# Reshaping an antibody interface on an Erwinia billingiae protein

The starting design was an antibody Fv modelled against a putative phage-related protein from Erwinia billingiae, possibly a single domain of it.

Target: MVFNDLERYRTKKIVEQFVELHRPPVSIRSLVDITYAIAGQTVELIEIRPSLGNKYSFAKIVYVRTKDVWMVYRTDSRANWRPYDVARTLEAALRMIGTDARECFFG

Starting Fv: VH: DVQLVESGGGLVQPGGSRKLSCAASGFTSSKAEEHWVRQAPEKGLEWVAYINYGGDKKYYADTVKGRFTISRDNPKNTLFLQMTSLRSEDTAMYYCARDTLTILNYKDLQNVWGAGTTVTVSS VL: DIQLTQSPASLAVSLGQRVTISCRASESLSEEEGNAMQWYQQKPGQPPKLLIYAISLLASGVPARFSGSGSGTDFSLNIHPVEEDDIAMYFCQQAVNRTITFGGGTKLEIK

The two are predicted to dock like this:
Amino acid sequence: MVFNDLERYRTKKIVEQFVELHRPPVSIRSLVDITYAIAGQTVELIEIRPSLGNKYSFAKIVYVRTKDVWMVYRTDSRANWRPYDVARTLEAALRMIGTDARECFFG
Amino acid sequence: DVQLVESGGGLVQPGGSRKLSCAASGFTSSKAEEHWVRQAPEKGLEWVAYINYGGDKKYYADTVKGRFTISRDNPKNTLFLQMTSLRSEDTAMYYCARDTLTILNYKDLQNVWGAGTTVTVSS
Amino acid sequence: DIQLTQSPASLAVSLGQRVTISCRASESLSEEEGNAMQWYQQKPGQPPKLLIYAISLLASGVPARFSGSGSGTDFSLNIHPVEEDDIAMYFCQQAVNRTITFGGGTKLEIK
């Protein structure tokens, strides 16, 4: 299953707003920055190291169409995906990640 | 409380091989960037190799490409440098260094160096 | 590959004076690429210690008398006022296009 054009556009806009809110100051962005990728019905949040060309996916959000929910995943200490929580909207999933109440995403 | 300890240095003949180890203690992080840097006697610093945590990104200085291999054992929190076809110009103190920089901690880059281990290539 | 040329190679100054160490990159970098410029201090018999990263950000525990600046191909480390504890080698460092380069170093002595 993949997003249709409208779903992809809306998803992109919401995720871009979240990414822009959490980006470090411009002066640091060559060392560390945040970006995203959308593939199928999955959003990945990605921490990047532009000078060394490295990427660390730290959150994954999967839309489950049959249940109309968004599944949130985190990485464990071995960089494997682990279930984190479920949200009813993409905005709620991203707020959950941005709050980072269990210190799983940004630290 | 974070410490890096190199080992495996010593005397080796030209054309020989040696494997250096760097044991990390006092923390764990899946976002560490790790390096080997060497310093010949009375000389400056020369970067040798880089590895990311996952081990899927490895970069080498041109002077060592094809002869040296960087690797890590994440369960043991240990970094390695496999050196082969050693030459006299590889004689140096070898340091391991670790950088940890995240979106949350961009104002406080964690940079840690070991004390080094000496490799001497001499006949 | 980027070459980093430091100047001077050595200098001796009196306590309390200002020191400026220059580092010149062989290629002009964008501001974002130039933000990879770091400065290290290496005291005799010790490993290097990070002083400055991203051109001008002080590493944790580094005194405010150290500062960094620069753009394009020209970067500087400034020490003011110089103290006895500052006797060391100083190296600039840049990471660009998956390559890491150090400058040749600058030896600082107190006369």

Heavy- and light-chain residues carry the prefixes H: and L:, target residues have none, and numbering is sequential along each chain. All structures and binding changes here came from a prediction model, not from experiments.

At the start, CDR-H3 lay against a largely hydrophobic surface. H:L101 met L31 and V32, H:I103 sat among P24, V32, D33, I34, E47 and F106, H:L104 touched F106, and H:Y106 covered P24, P25 and I28. CDR-H1 formed salt bridges from H:K31 to E47 and from H:E33 to R49. CDR-H2 and CDR-L3 flanked the S51–N54 stretch, while L:A36 and L:L57 reached L31 and I28, respectively.

Each round was built on the best design so far, the current lead, and compared with it.

## The heavy-chain loops and their light-chain neighbors

Round 1 combined H:K31→R in CDR-H1 with H:Y106→P in CDR-H3, and predicted affinity fell. Arginine preserved the salt bridge to E47 and added contact with Y56. Proline still met P24, P25 and I28 and also reached V32, but H:I103 lost P24 and V32. Proline restricts the backbone, so it may have shifted the loop, though the mutations were not tested separately.

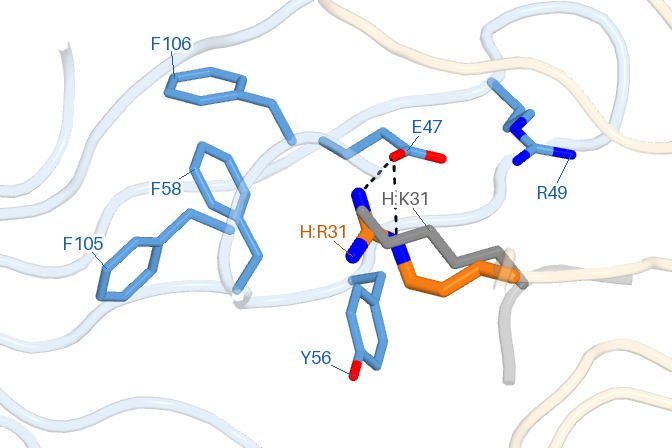
H:K31→R near E47, R49 and Y56, with the old side chain in gray, the new one in orange and target residues in blue. Throughout, dashed lines are the polar contacts of just the one model drawn; the description keeps to bonds found in a majority of the models.

With H:Y106→L and the CDR-L3 mutation L:R98→Y in round 2, the modelled interaction got weaker. Leucine made no lasting contact where tyrosine had covered P24, P25 and I28. L:Y98 rested against L52 and G53 but lacked the backbone hydrogen bond to S51, and the H:K31–E47 salt bridge also disappeared. Any of these losses could have contributed.

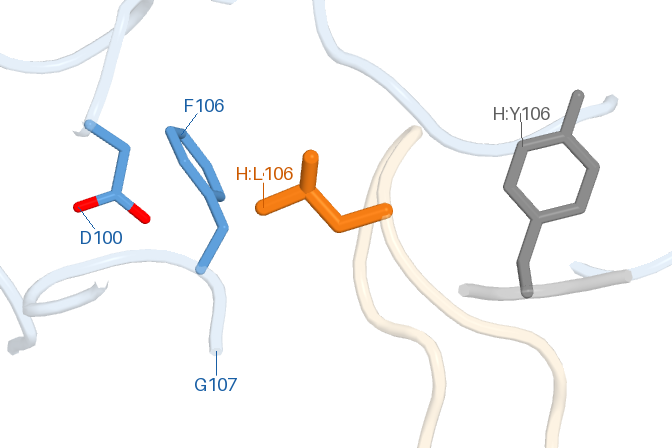
H:Y106→L with target D100, F106 and G107, the old binder superimposed on the new pose.

In round 3, H:A32→F in CDR-H1 and L:Y53→L in the framework were together computed to be unfavorable. Alanine had only grazed Y56, and phenylalanine found no steady partner. Position L:53 stayed at the margin of L31. The cost may have been indirect, since H:K31 lost its salt bridge and H:N52 let go of N54.

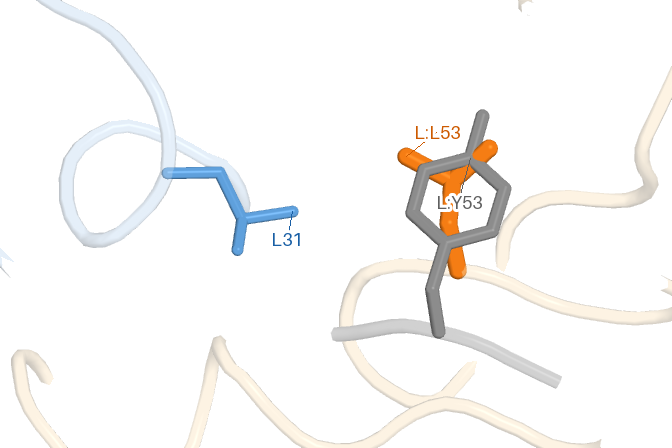
L:Y53→L beside target L31.

## CDR-L1, CDR-L3 and the surface around S51

Round 4 paired H:K31→V with L:A36→D in CDR-L1, giving a variant predicted to bind more weakly. Valine touched Y56 but had no charge to offer E47. Aspartate gained a hydrogen bond to S51 while remaining against L31, a greasy neighbor for a carboxylate. The new bond apparently could not make up for these drawbacks. The starting design remained the current lead.

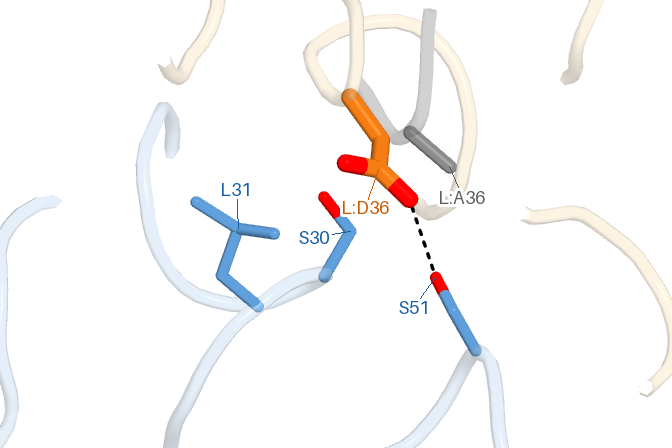
L:A36→D among S30, L31 and S51.

The CDR-L1 mutations of round 5, L:E31→D and L:N35→S, left predicted affinity essentially unchanged. Neither acid at L:31 held on to the target, and serine brushed S30 just as asparagine had. Conservative changes at the rim had little to alter, and they were not kept.

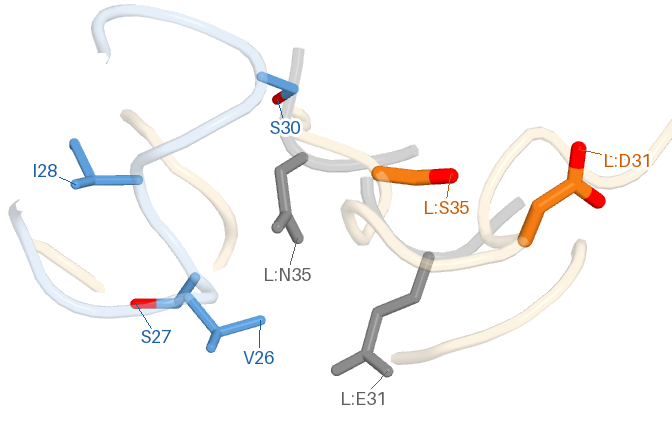
L:N35→S and L:E31→D with V26, S27, I28 and S30.

Round 6 introduced H:Y53→H in CDR-H2 and L:A95→I in CDR-L3, and predicted affinity rose. Alanine had scarcely reached S51 and L52, whereas isoleucine pressed against both and made a backbone hydrogen bond to S51. Histidine had no steady contact where tyrosine had skimmed Y56 and S77. Better hydrophobic filling beside L52 was the likelier explanation, although it was not isolated. Both mutations entered the current lead.

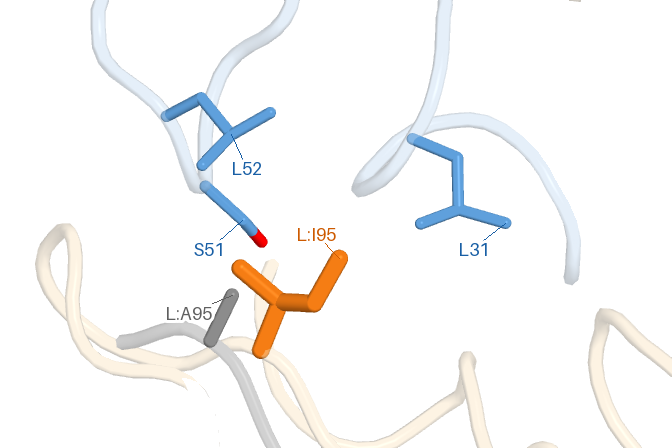
L:A95→I next to L31, S51 and L52.

## The CDR-H3 tip

In round 7, H:I103→Y and H:Y106→L were joined by L:E31→H in CDR-L1 and L:N97→Q in CDR-L3. Predicted affinity fell sharply. H:Y103 retained most of isoleucine's neighbors but lost D33, while H:L106 kept I28 without P24 or P25. Both H:L101 and L:Y53 also came away from I28. The light-chain mutations lay at the periphery, so a disturbed CDR-H3 fit seemed the more plausible cause.

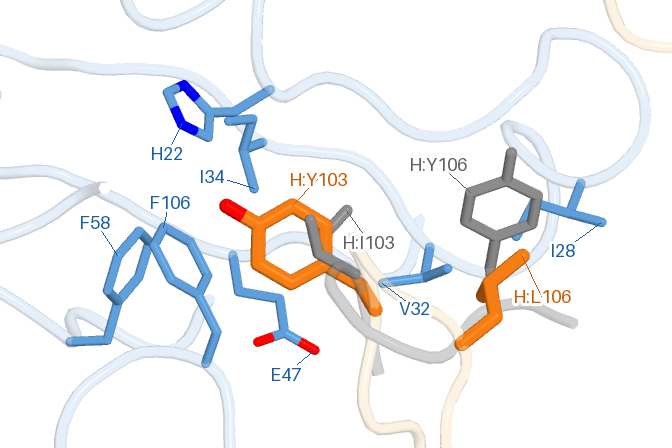
H:I103→Y and H:Y106→L with I28, V32, I34, E47 and F106.

Round 8 tried H:Y59→I in CDR-H2 with H:I103→E, a pair computed to be unfavorable. Glutamate held I34 and F106 but gave up P24, V32 and D33, and it brought a negative charge close to E47. Repulsion in a largely nonpolar site probably hurt. H:I59 still touched L52 but lacked the hydroxyl that had bonded to its backbone.

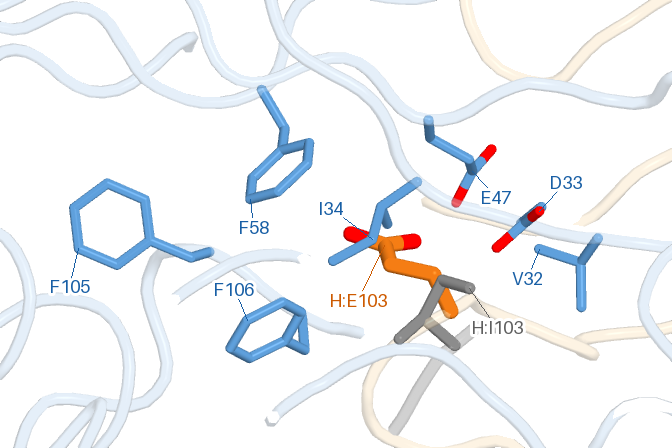
H:I103→E among V32, D33, I34, E47 and F106.

## CDR-H2, CDR-L2 and the adjoining loops

The modelled interaction got stronger in round 9, with H:K57→L in CDR-H2 and L:L57→Y in CDR-L2. Lysine had only skirted G53 and N54. Leucine settled against N54, and H:N52 regained its hydrogen bond there. On the light chain, tyrosine turned a by-then marginal contact with I28 into firm packing and hydrogen-bonded to S27. A ring with a hydroxyl suits such adjacent nonpolar and polar residues. Either mutation may have helped, and both were carried forward.

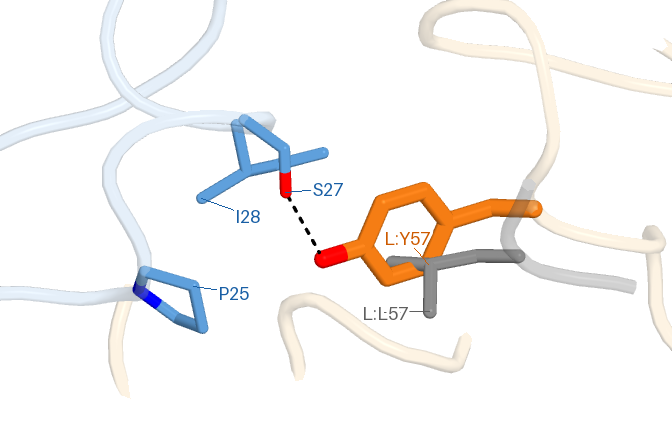
L:L57→Y beside P25, S27 and I28.

Round 10 placed H:L104→N and H:Y106→R in CDR-H3, and the result was predicted to bind more weakly. Asparagine only grazed F106, which leucine had packed against, and arginine made no stable contact in place of tyrosine's with P24, P25 and I28. Polar side chains appeared poorly matched to these hydrophobic surfaces.

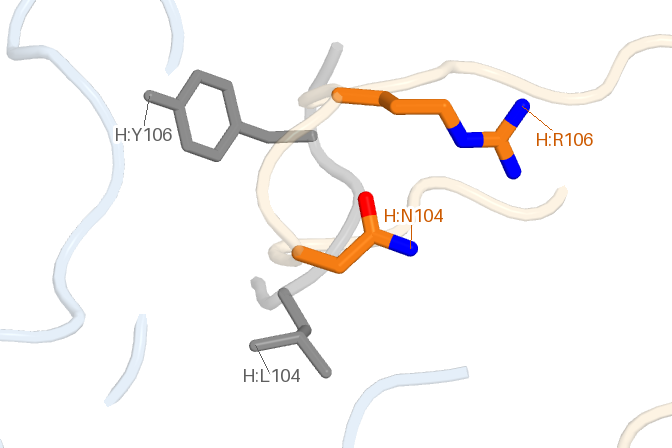
H:Y106→R and H:L104→N, with the old binder overlaid on the new pose and no target residue near enough to draw.

In round 11, H:N52→D in CDR-H2 and H:L101→F in CDR-H3 lowered predicted affinity. Phenylalanine reproduced leucine's contacts with I28, L31 and V32 and its backbone bond to R49. Aspartate stayed beside N54 but lost the hydrogen bond, perhaps because it cannot donate one as asparagine can. The H:Y50–N54 and H:E33–Y56 bonds also vanished, suggesting damage to the polar network.

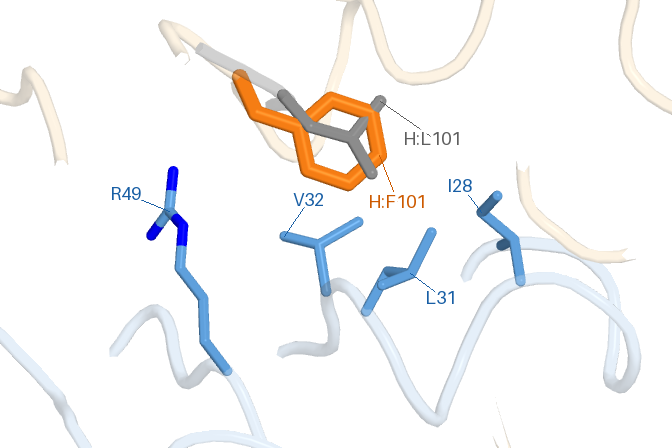
H:L101→F against I28, L31, V32 and R49.

Round 12 brought together H:L57→Y, L:A36→W, L:Q38→L in CDR-L1 and L:I95→F. The modelled interaction got much weaker. Tryptophan met L31 and S51 and hydrogen-bonded to S51, but alanine's backbone bond to S30 was gone. L:F95 kept L52 and lost S51, and L:L38 lost glutamine's faint contact with L31. H:Y57 stayed on N54 and added a bond to the K55 backbone, while H:E33 lost L52 and its bond to N54. The added rings may have crowded the site despite their new contacts.

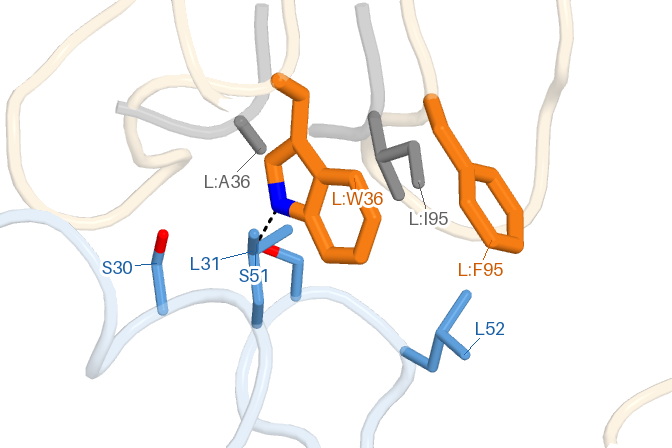
L:A36→W and L:I95→F around S30, L31, S51 and L52.

## The region around E47 and R49

Round 13 combined H:K31→R with H:L104→A, and the variant was predicted to bind more tightly. Arginine kept lysine's salt bridge to E47 and contact with Y56, and its guanidinium could also account for a new hydrogen bond to the F105 backbone. Alanine still touched F106, so a large side chain seemed unnecessary there. The same arginine had accompanied a predicted loss in round 1, which shows how much companion mutations and background can matter. This pair joined the current lead.

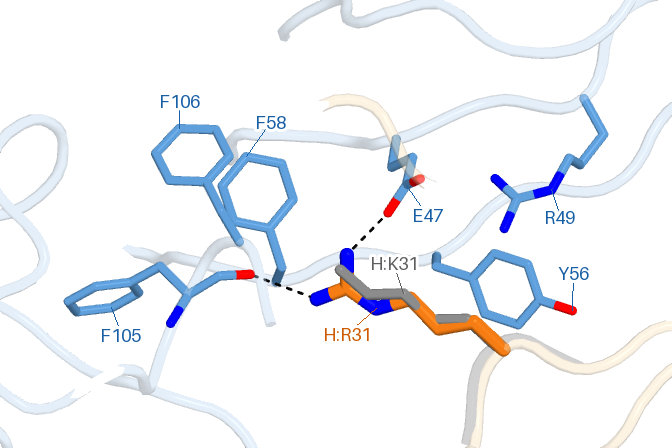
H:K31→R with E47, Y56, F105 and F106.

In round 14, predicted affinity rose with H:Y50→R in CDR-H2, H:T102→R and H:I103→V in CDR-H3, and L:R98→G. Threonine had only brushed V32, E47 and F106, whereas H:R102 formed a salt bridge with E47. H:R50 kept tyrosine's contact with L52 and added hydrogen bonds to the L52 backbone and to N54. Valine retained D33 and E47, traded I34 for P24 and F106, and made a backbone bond to E47. Glycine gave up packing with L52 but preserved the backbone bond to S51.

The gains apparently outweighed the loss of the H:E33–R49 salt bridge and the H:R31–F105 bond. No single mutation could be credited, and all four were kept.

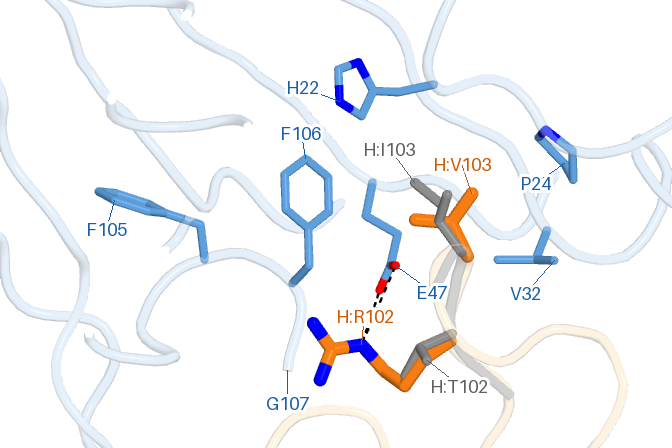
H:I103→V and H:T102→R near P24, V32, E47 and F106.

Round 15 tested H:L101→I and L:Y57→W, which were computed to be roughly neutral. Isoleucine met L31, V32 and R49 as leucine had. Tryptophan kept the S27 hydrogen bond and the I28 contact, and reached P25. Similar chemistry seemed to do similar work, and the current lead stayed as it was.

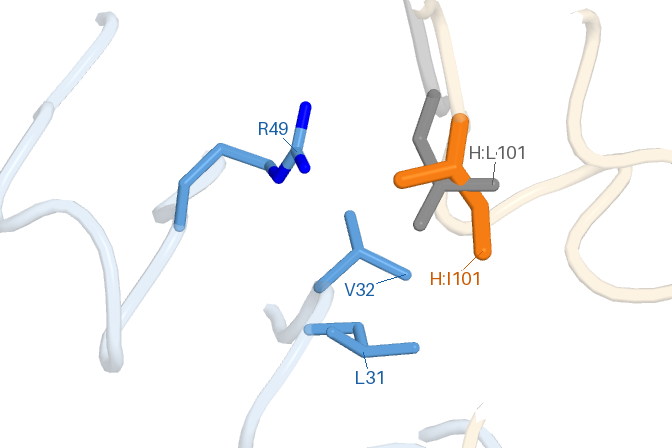
H:L101→I beside L31, V32 and R49.

## The resulting Fv

The best design overall came from round 14 and carried the mutations of rounds 6, 9, 13 and 14. It was predicted to bind far more tightly than the starting Fv, with a confidently modelled interface.

Final Fv: VH: DVQLVESGGGLVQPGGSRKLSCAASGFTSSRAEEHWVRQAPEKGLEWVARINHGGDLKYYADTVKGRFTISRDNPKNTLFLQMTSLRSEDTAMYYCARDTLRVANYKDLQNVWGAGTTVTVSS VL: DIQLTQSPASLAVSLGQRVTISCRASESLSEEEGNAMQWYQQKPGQPPKLLIYAISYLASGVPARFSGSGSGTDFSLNIHPVEEDDIAMYFCQQIVNGTITFGGGTKLEIK

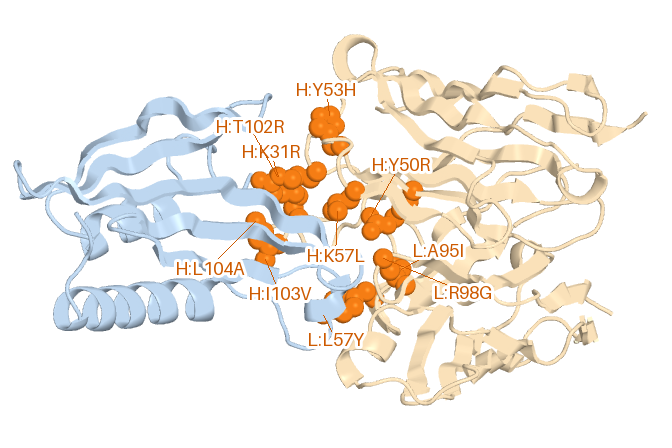
The final complex, with the target in pale blue, the Fv in pale orange and side chains that differ from the start as orange spheres.

## What this target wants from a binder

Because mutations always came in groups, these preferences are inferences. The predictions favor positive charge facing E47, supplied by arginines at H:31 and H:102, and compact hydrophobic residues along CDR-H3: leucine or isoleucine at H:101, valine or isoleucine at H:103, and as little as alanine at H:104. They favor tyrosine at H:106 over P24, P25 and I28, and an aromatic hydrogen-bond donor at L:57 for S27 and I28.

Along S51–N54, the predictions favor aliphatic packing from L:I95 and H:L57, with hydrogen bonds from H:E33 and H:R50. At L:98, the backbone bond to S51 appears to matter more than the side chain. A small residue seems to suit L:36.

The predictions argue against an acid or a large ring at H:103, an acid at H:52, polar replacements at H:104 or H:106, and bulky aromatics at L:36 and L:95. Every variant that replaced H:Y106 was predicted to bind more weakly.